RecX, here from Marinagarivorans algicola, is a bacterial regulator of the recombination protein RecA. The site considered is a mostly helical surface with adjoining loops, and the binder is a nanobody. All structures and binding effects below are computed predictions, with no experimental measurement behind them.

Target sequence: MNDELTEPSELYRWLYHKGIELLARREHGRSELQTKLQQKLTAHKRLKGEMAGPVNVAMTQALDKLEYYDYLNDERFVQAYVNSRINKGYGINRIQQELKQKGLADQLIDRHLSARDDGPLEDSMIYRTWYKKFRILAQEPKDRAKQQRFLLYRGFSHHEVSRLFDYLKSV

Starting nanobody: QVQLVESGGGLVQPGGRLRLSCAASGFTSRRLAVQWYRQSPGTERELVAAIPGKGDPTDYGDSVKGRFTISRDNAKTTVYLEMNSLKPEDTATYYCSARAQSEGYWGRGTQVTVSS

Here is the predicted structure of the unmutated complex.
């Protein structure tokens, strides 16, 4: 049932404009933006009363349009998010988990994370993160376990930590 | 270096017209999504108009729809806001905004005053 002369609903236009406002501040993934728009709609209903129209349809239409005009782009968000978290010293496991919780597709996440395992260990994210925090590989078992727990908490794998510590013992 | 520079503001009588310009430099794309906002003292910024990177559709705040027109000149990397039938309620500082990948950037703003 399509009427080519039908104007877009008030609810759709409101959601679309709010989406533009949120995306002007920073990148968002589609799922995150949907959640924020729902929160804003709920607050708006409390203050101004309910707008007419089916929310799910209007929300989908607004988000699809934001994607079509490239205001919203999950791949662009993932790239920006990964770069930011790497610069803050987080490992791939944590970044992947955070992006999954934000509702990004597994294939998209994996594509942007897998290419980051290449290169010499001394140039790696785990080395830089370890060096910034500790500088010297701990000799005592208790203190080395503390270094390992920190790196695991940051999202580096057991394999990555083992490789790092083996490297550090050899230099 | 990313920069947005607004110009074209000023004092105008009710019913008058103005044309604001937003010149963009330092962006890697000439097809930027650009928004105009306005803000009066003590209020939150209000979306006035938006143009996506693809050029359409343009979108407007309810209070200016039918009176304001946003357009772009990609050769000059400039976006315009044509303001007609100006009212005292349109008095505000007008800002343009664009995103360079992950971060939003704002100009310093240009003052529009509609007064007799």
């Amino acid at each position: 049932m399509n009427d080519e002369l039908t104007e877009p609903s008030e609810l759709y236009r409101w959601l679309y404009h709010k989406g533009i406002e949120l995306l002007a501040r920073r990148e968002h993934g589609r799922s995150e933006l949907q959640t924020k728009l729902q929160q804003k709609l709920t607050a708006h209903k409390r203050l101004k009363g309910e707008m007419a129209g089916p929310v799910n349809v209007a929300m989908t239409q607004a988000l699809d349009k934001l994607e079509y005009y490239d205001y919203l782009n999950d791949e662009r968000f993932v790239q920006a998010y990964v770069n930011s978290r790497i610069n803050k010293g987080y490992g791939i496991n944590r970044i992947q988990q955070e992006l999954k919780q934000k509702g990004l597709a597994d294939q998209l996440i994996d594509r942007h994370l897998s290419a980051r395992d290449d290169g010499p260990l001394e140039d790696s994210m785990i080395y830089r993160t370890w060096y910034k925090k500790f500088r010297i590989l701990a000799q005592e078992p208790k203190d080395r376990a503390k270094q390992q727990r920190f790196l695991l908490y940051r999202g580096f794998s057991h394999h990555e930590v083992s490789r790092l510590f083996d490297y550090l013992k050899s230099v | 270096q990313v920069q947005l520079v607004e110009s074209g503001g000023g004092l105008v009588q009710p019913g008058g017209r103005l044309r604001l310009s937003c010149a963009a430099s330092g962006f890697t794309s000439r097809r930027l999504a650009v928004q105009w906002y306005r803000q009066s003292p003590g209020t939150e910024r209000e979306l006035v108009a938006a143009i996506p990177g693809k050029g359409d559709p343009t979108d407007y705040g309810d209070s200016v729809k039918g009176r304001f027109t946003i357009s772009r000149d990609n050769a000059k990397t400039t976006v315009y806001l044509e303001m007609n039938s100006l009212k005292p309620e349109d008095t505000a500082t007008y800002y343009c905004s664009a995103r360079a990948q992950s971060e939003g950037y704002w100009g310093r703003g240009t003052q529009v005053t509609v007064s007799s």

Numbering runs sequentially along each chain, without an antibody scheme. The nanobody's CDR2 loop meets a tyrosine patch, target Y68, Y69 and Y71, while CDR3 reaches target L23 through E27. Binder Q35, L47 and A50 cover the helix bearing target H17 and I20. Each variant is made from and compared with the incumbent, the best design so far.

## Variant 1

The binder swaps are P to R at position 52 and D to F at position 59. P52 rests against target Y69 and Y71, while D59 grazes target Y16, H17 and I20. Predicted affinity decreases, so the starting design stays. No reliable binding geometry emerges to explain why.

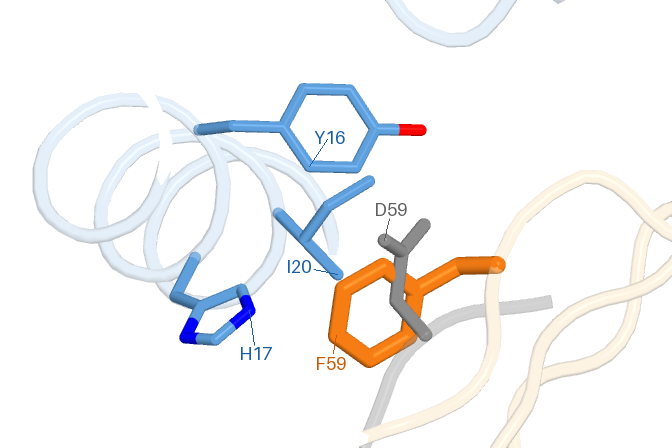
D to F at position 59, with the old side chain gray, the new one orange, and target Y16, H17 and I20 blue. In every panel, a dashed line is a polar contact in that particular model; a bond that most other predictions lack is treated as absent in the text.

## Variant 2

Next come G to D at position 55 and S to N at position 102. G55 has no lasting contact, and S102 only brushes target R26, E27 and A80. Predicted affinity increases greatly, and both swaps enter the incumbent.

D55 lies against target Y69. N102 contacts target E27 and A80 and hydrogen bonds to the E27 backbone, probably because its amide reaches farther than serine's hydroxyl. Either swap could drive the gain.

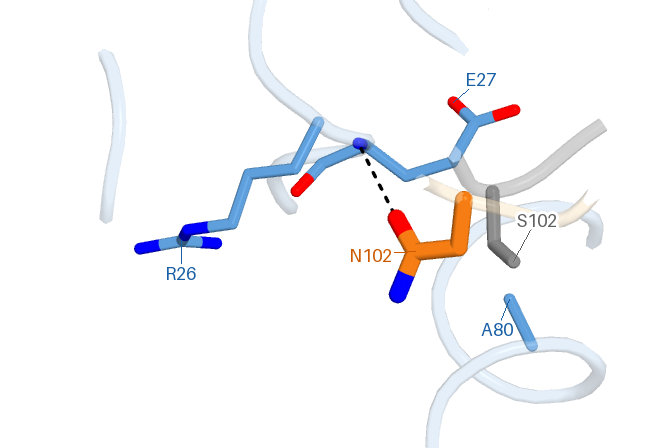
S to N at position 102, beside target R26, E27 and A80.

## Variant 3

This variant pairs Q to M at position 35 with D to Y at position 59. In the incumbent, Q35 touches target I20 and D59 now leans on target Y16. The pair is predicted to destabilize the complex severely and is dropped. Its placement is uncertain, though both swaps remove polar groups that may matter here.

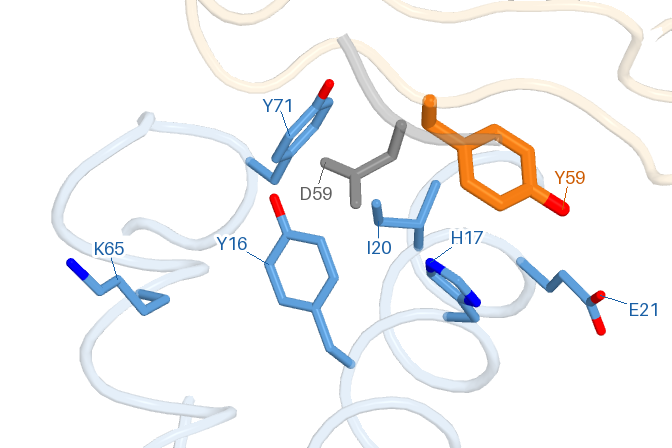
D to Y at position 59, near target Y16, H17, I20 and K65.

## Variant 4

The swaps are D to Y at position 55 and N to R at position 102. D55 contacts target Y69, and N102 contacts target E27 and A80. Predicted affinity decreases sharply, leaving the incumbent in place.

Y55 touches target Y68 and Y69, while R102 reaches target A80 and S84 and bonds backbone to backbone with E27. Despite gains elsewhere, binder K54 loses its hydrogen bond to the target Y68 backbone, and binder L47 loses contact with target E21. The bulkier residues may shift the fit.

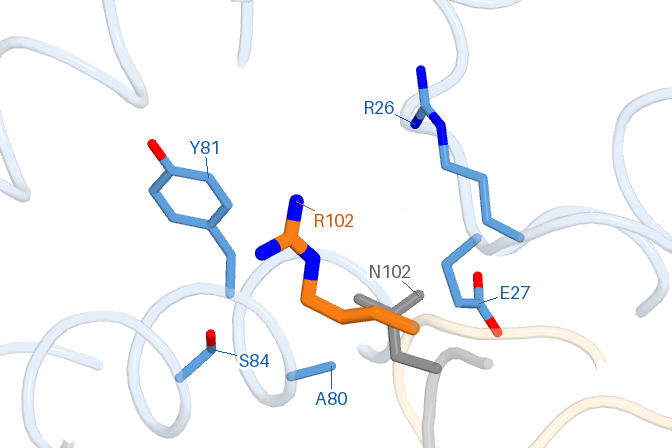
N to R at position 102, with target E27, A80 and S84.

## Variant 5

Here K to D at position 54 accompanies E to Y at position 103. K54 bonds to the target Y68 backbone and rests on Y69; E103 skims target R25. A large decrease in predicted affinity rules the pair out. The complex cannot be modelled with confidence, but an aspartate near target D70 might be repelled.

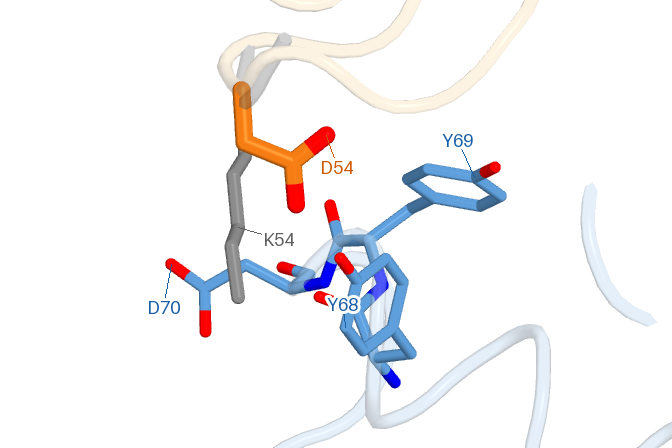
K to D at position 54, overlaid on the incumbent's pose, with target Y68, Y69 and D70.

## Variant 6

P to R at position 57 comes with S to K at position 97. P57 sits against target Y69, and S97 lightly touches target A24. These swaps are predicted to destabilize the complex greatly, and neither is kept. Long cationic side chains may be hard to accommodate, although no dependable structure shows this.

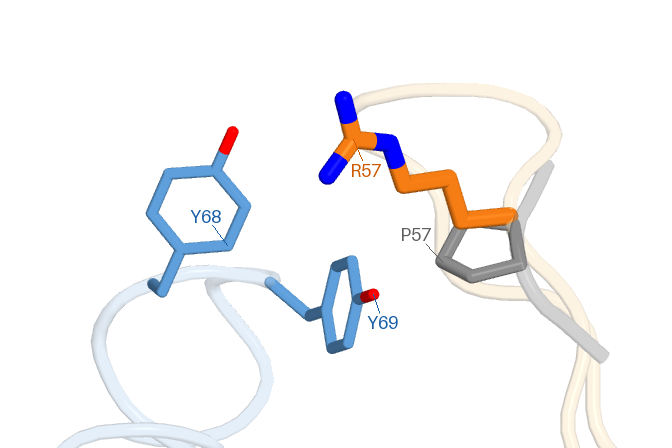
P to R at position 57, beside target Y68 and Y69.

## Variant 7

The binder takes K to L at position 54 and D to N at position 59. K54 engages target Y68 and Y69, and D59 meets target Y16. Predicted affinity decreases steeply, so the incumbent stands. The new contacts are unresolved. Both swaps remove a charge with little change in bulk, hinting that one or both charges matter.

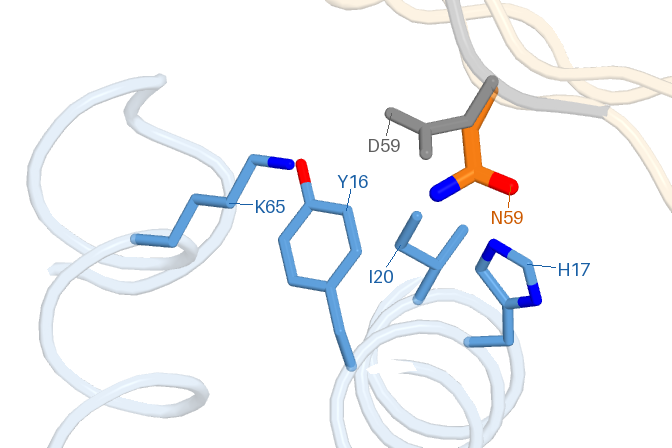
D to N at position 59, overlaid on the incumbent's pose, with target Y16, H17, I20 and K65.

## Variant 8

Now P to K at position 52 joins N to T at position 102. P52 lies on target Y69 and Y71, while N102 bonds to the target E27 backbone. The variant is predicted to destabilize the complex strongly and is discarded. With no trustworthy geometry, the cause is conjecture: lysine may be too long, or threonine too short.

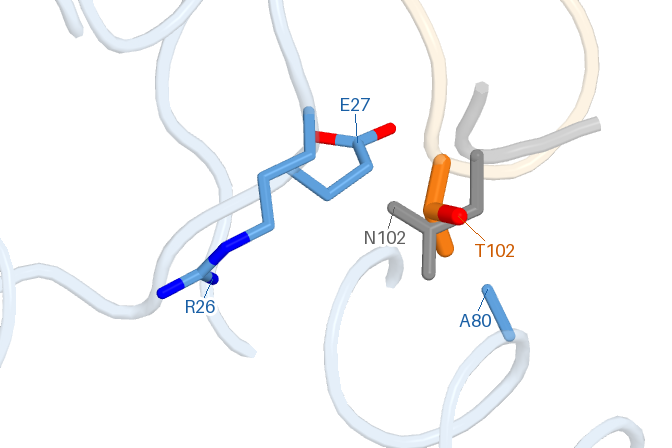
N to T at position 102, near target R26, E27 and A80.

## Variant 9

The swaps are R to K at position 99 and G to L at position 104. R99 forms a salt bridge with target E27 and bonds to the L23 backbone; G104 bonds backbone to backbone with target R25. Predicted affinity decreases greatly, and the incumbent remains.

No clear binding mode results. Lysine keeps the charge but lacks arginine's spread of hydrogen bond donors, and leucine may obstruct a close backbone approach.

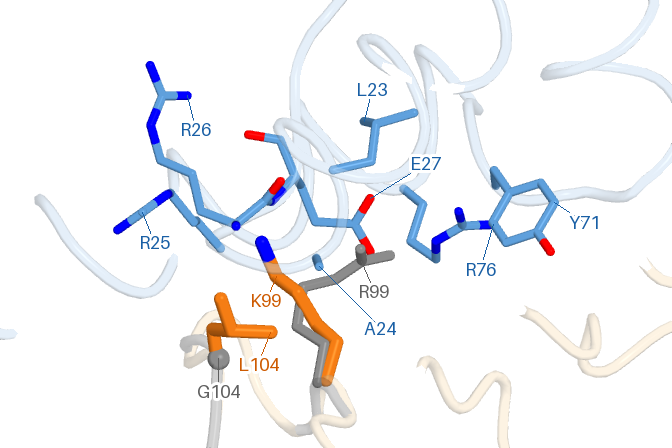
R to K at position 99 and G to L at position 104, overlaid on the incumbent's pose, with target L23, R25 and E27.

## Variant 10

This variant combines P to N at position 52 and D to L at position 55. Both old residues touch target Y69, and P52 also meets Y71. The combination is predicted to destabilize the complex and is set aside.

N52 bonds to the target Y69 backbone, L55 covers target Y68 and Y69, and binder D59 gains a hydrogen bond to target Y16. These added contacts do not explain the loss.

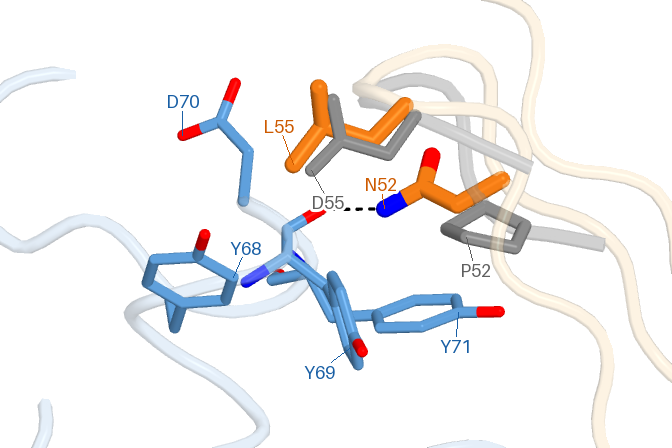
P to N at position 52 and D to L at position 55, with target Y68 through Y71.

## Variant 11

A to G at position 50 is paired with D to Y at position 55. A50 contacts target I20, and D55 contacts target Y69. The incumbent survives, as predicted affinity decreases by a wide margin. The binder's position is poorly defined; losing alanine's hydrophobic methyl or replacing the small aspartate could each contribute.

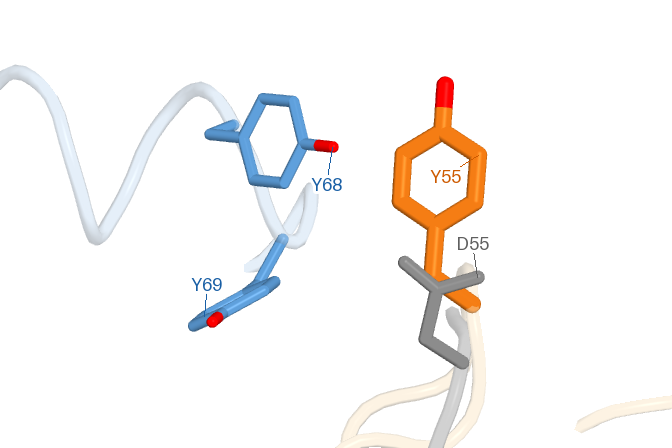
D to Y at position 55, beside target Y68 and Y69.

## Variant 12

The swaps are G to S at position 53 and E to T at position 103. G53 has no consistent partner, and E103 only grazes target R25. Predicted affinity increases, making this the incumbent. S53 merely brushes target Y69 and D70, and T103 stays at the fringe of target R25, so direct contacts leave the gain unexplained.

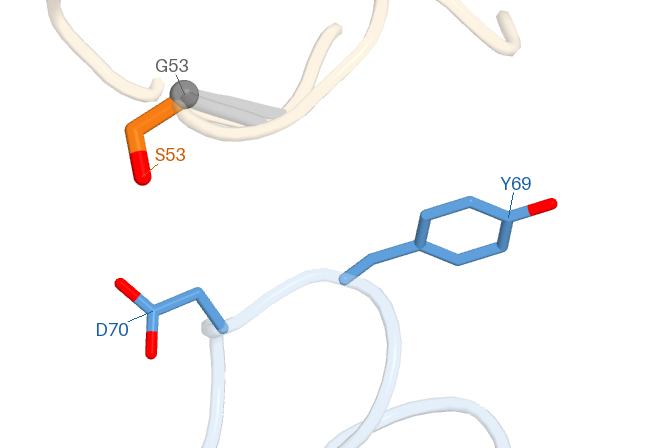
G to S at position 53, near target Y69 and D70.

## Variant 13

K to I at position 54 accompanies N to S at position 102. The old residues bond to the target backbone at Y68 and E27, respectively. The swaps are predicted to destabilize the complex and are not retained. I54 touches target Y69 and D70, and S102 touches target E27, but both hydrogen bonds disappear, which is the likely cost.

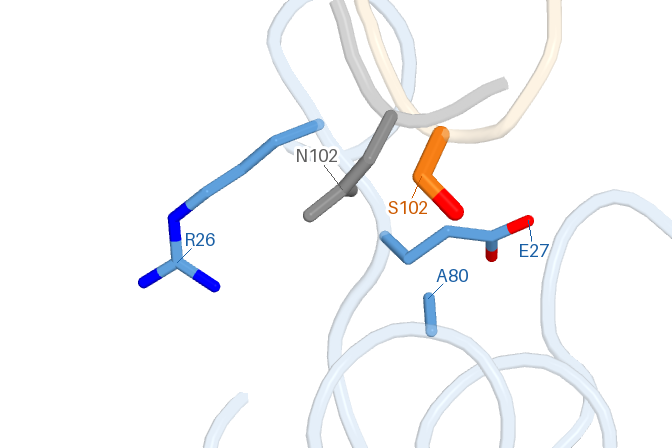
N to S at position 102, with target R26, E27 and A80.

## Variant 14

Here the swaps are R to T at position 99 and Q to F at position 101. R99 engages target L23, R26 and E27, while Q101 scarcely reaches E27. Predicted affinity decreases, and the incumbent holds.

T99 bonds to the backbone of target L23 and A24 but cannot form the E27 salt bridge, a plausible reason for the loss. F101 finds no stable partner.

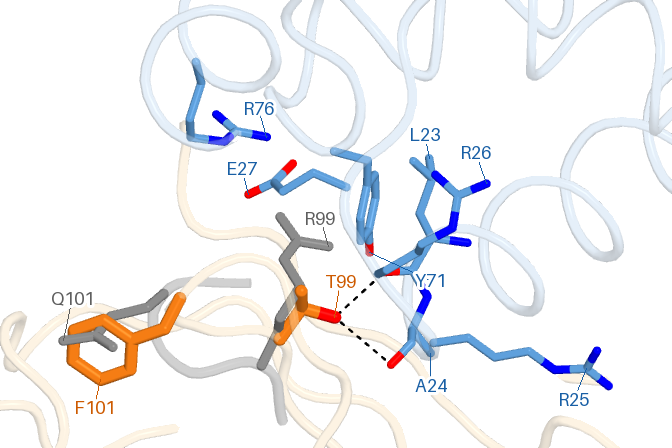
R to T at position 99 and Q to F at position 101, with target L23 through E27.

## Variant 15

P to A at position 52 comes with P to G at position 57. Both prolines rest on target Y69, and P52 also on Y71. The pair is predicted to stabilize the complex and is carried forward.

A52 keeps both tyrosine contacts and adds a hydrogen bond from its backbone to target Y71, while G57 only skims those rings. Replacing proline frees a backbone NH and may let the loop settle, though neither swap is tested alone.

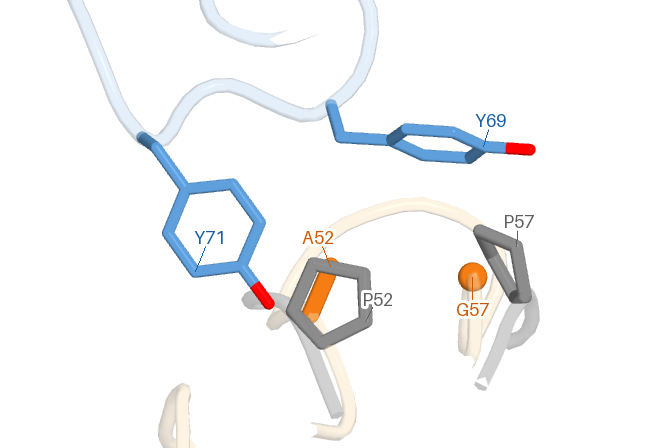
P to A at position 52 and P to G at position 57, with target Y69 and Y71.

## The resulting design

The best design overall combines variants 2, 12 and 15: QVQLVESGGGLVQPGGRLRLSCAASGFTSRRLAVQWYRQSPGTERELVAAIASKDDGTDYGDSVKGRFTISRDNAKTTVYLEMNSLKPEDTATYYCSARAQNTGYWGRGTQVTVSS

Its predicted affinity is far above that of the start, and its interface is modelled with moderate confidence.

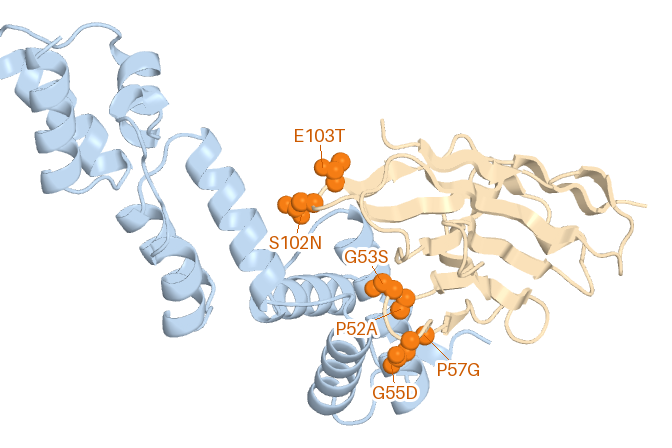
The final complex, with the target pale blue, the binder pale orange and side chains that differ from the start as orange spheres.

## What this target wants

Because swaps come in pairs, preferences at single positions are inferences. In CDR3, the predictions favor hydrogen bonds to the target backbone from arginine at 99, asparagine at 102 and glycine at 104, with the arginine also balancing the charge of target E27.

Against the tyrosine patch, they favor small binder residues at 52, 53 and 57, plus lysine at 54 and aspartate at 55, both of which end up hydrogen bonded to target Y68. Along the helix, they favor keeping binder Q35 and A50 on target I20, and aspartate at 59, which in the final design bonds to target H17 and forms a salt bridge with target K65.

The predictions disfavor long cationic residues at binder positions 52 and 57, bulky hydrophobic ones at 55 and 59, and trading the polar bonds of 54, 99 or 102 for surface contact alone.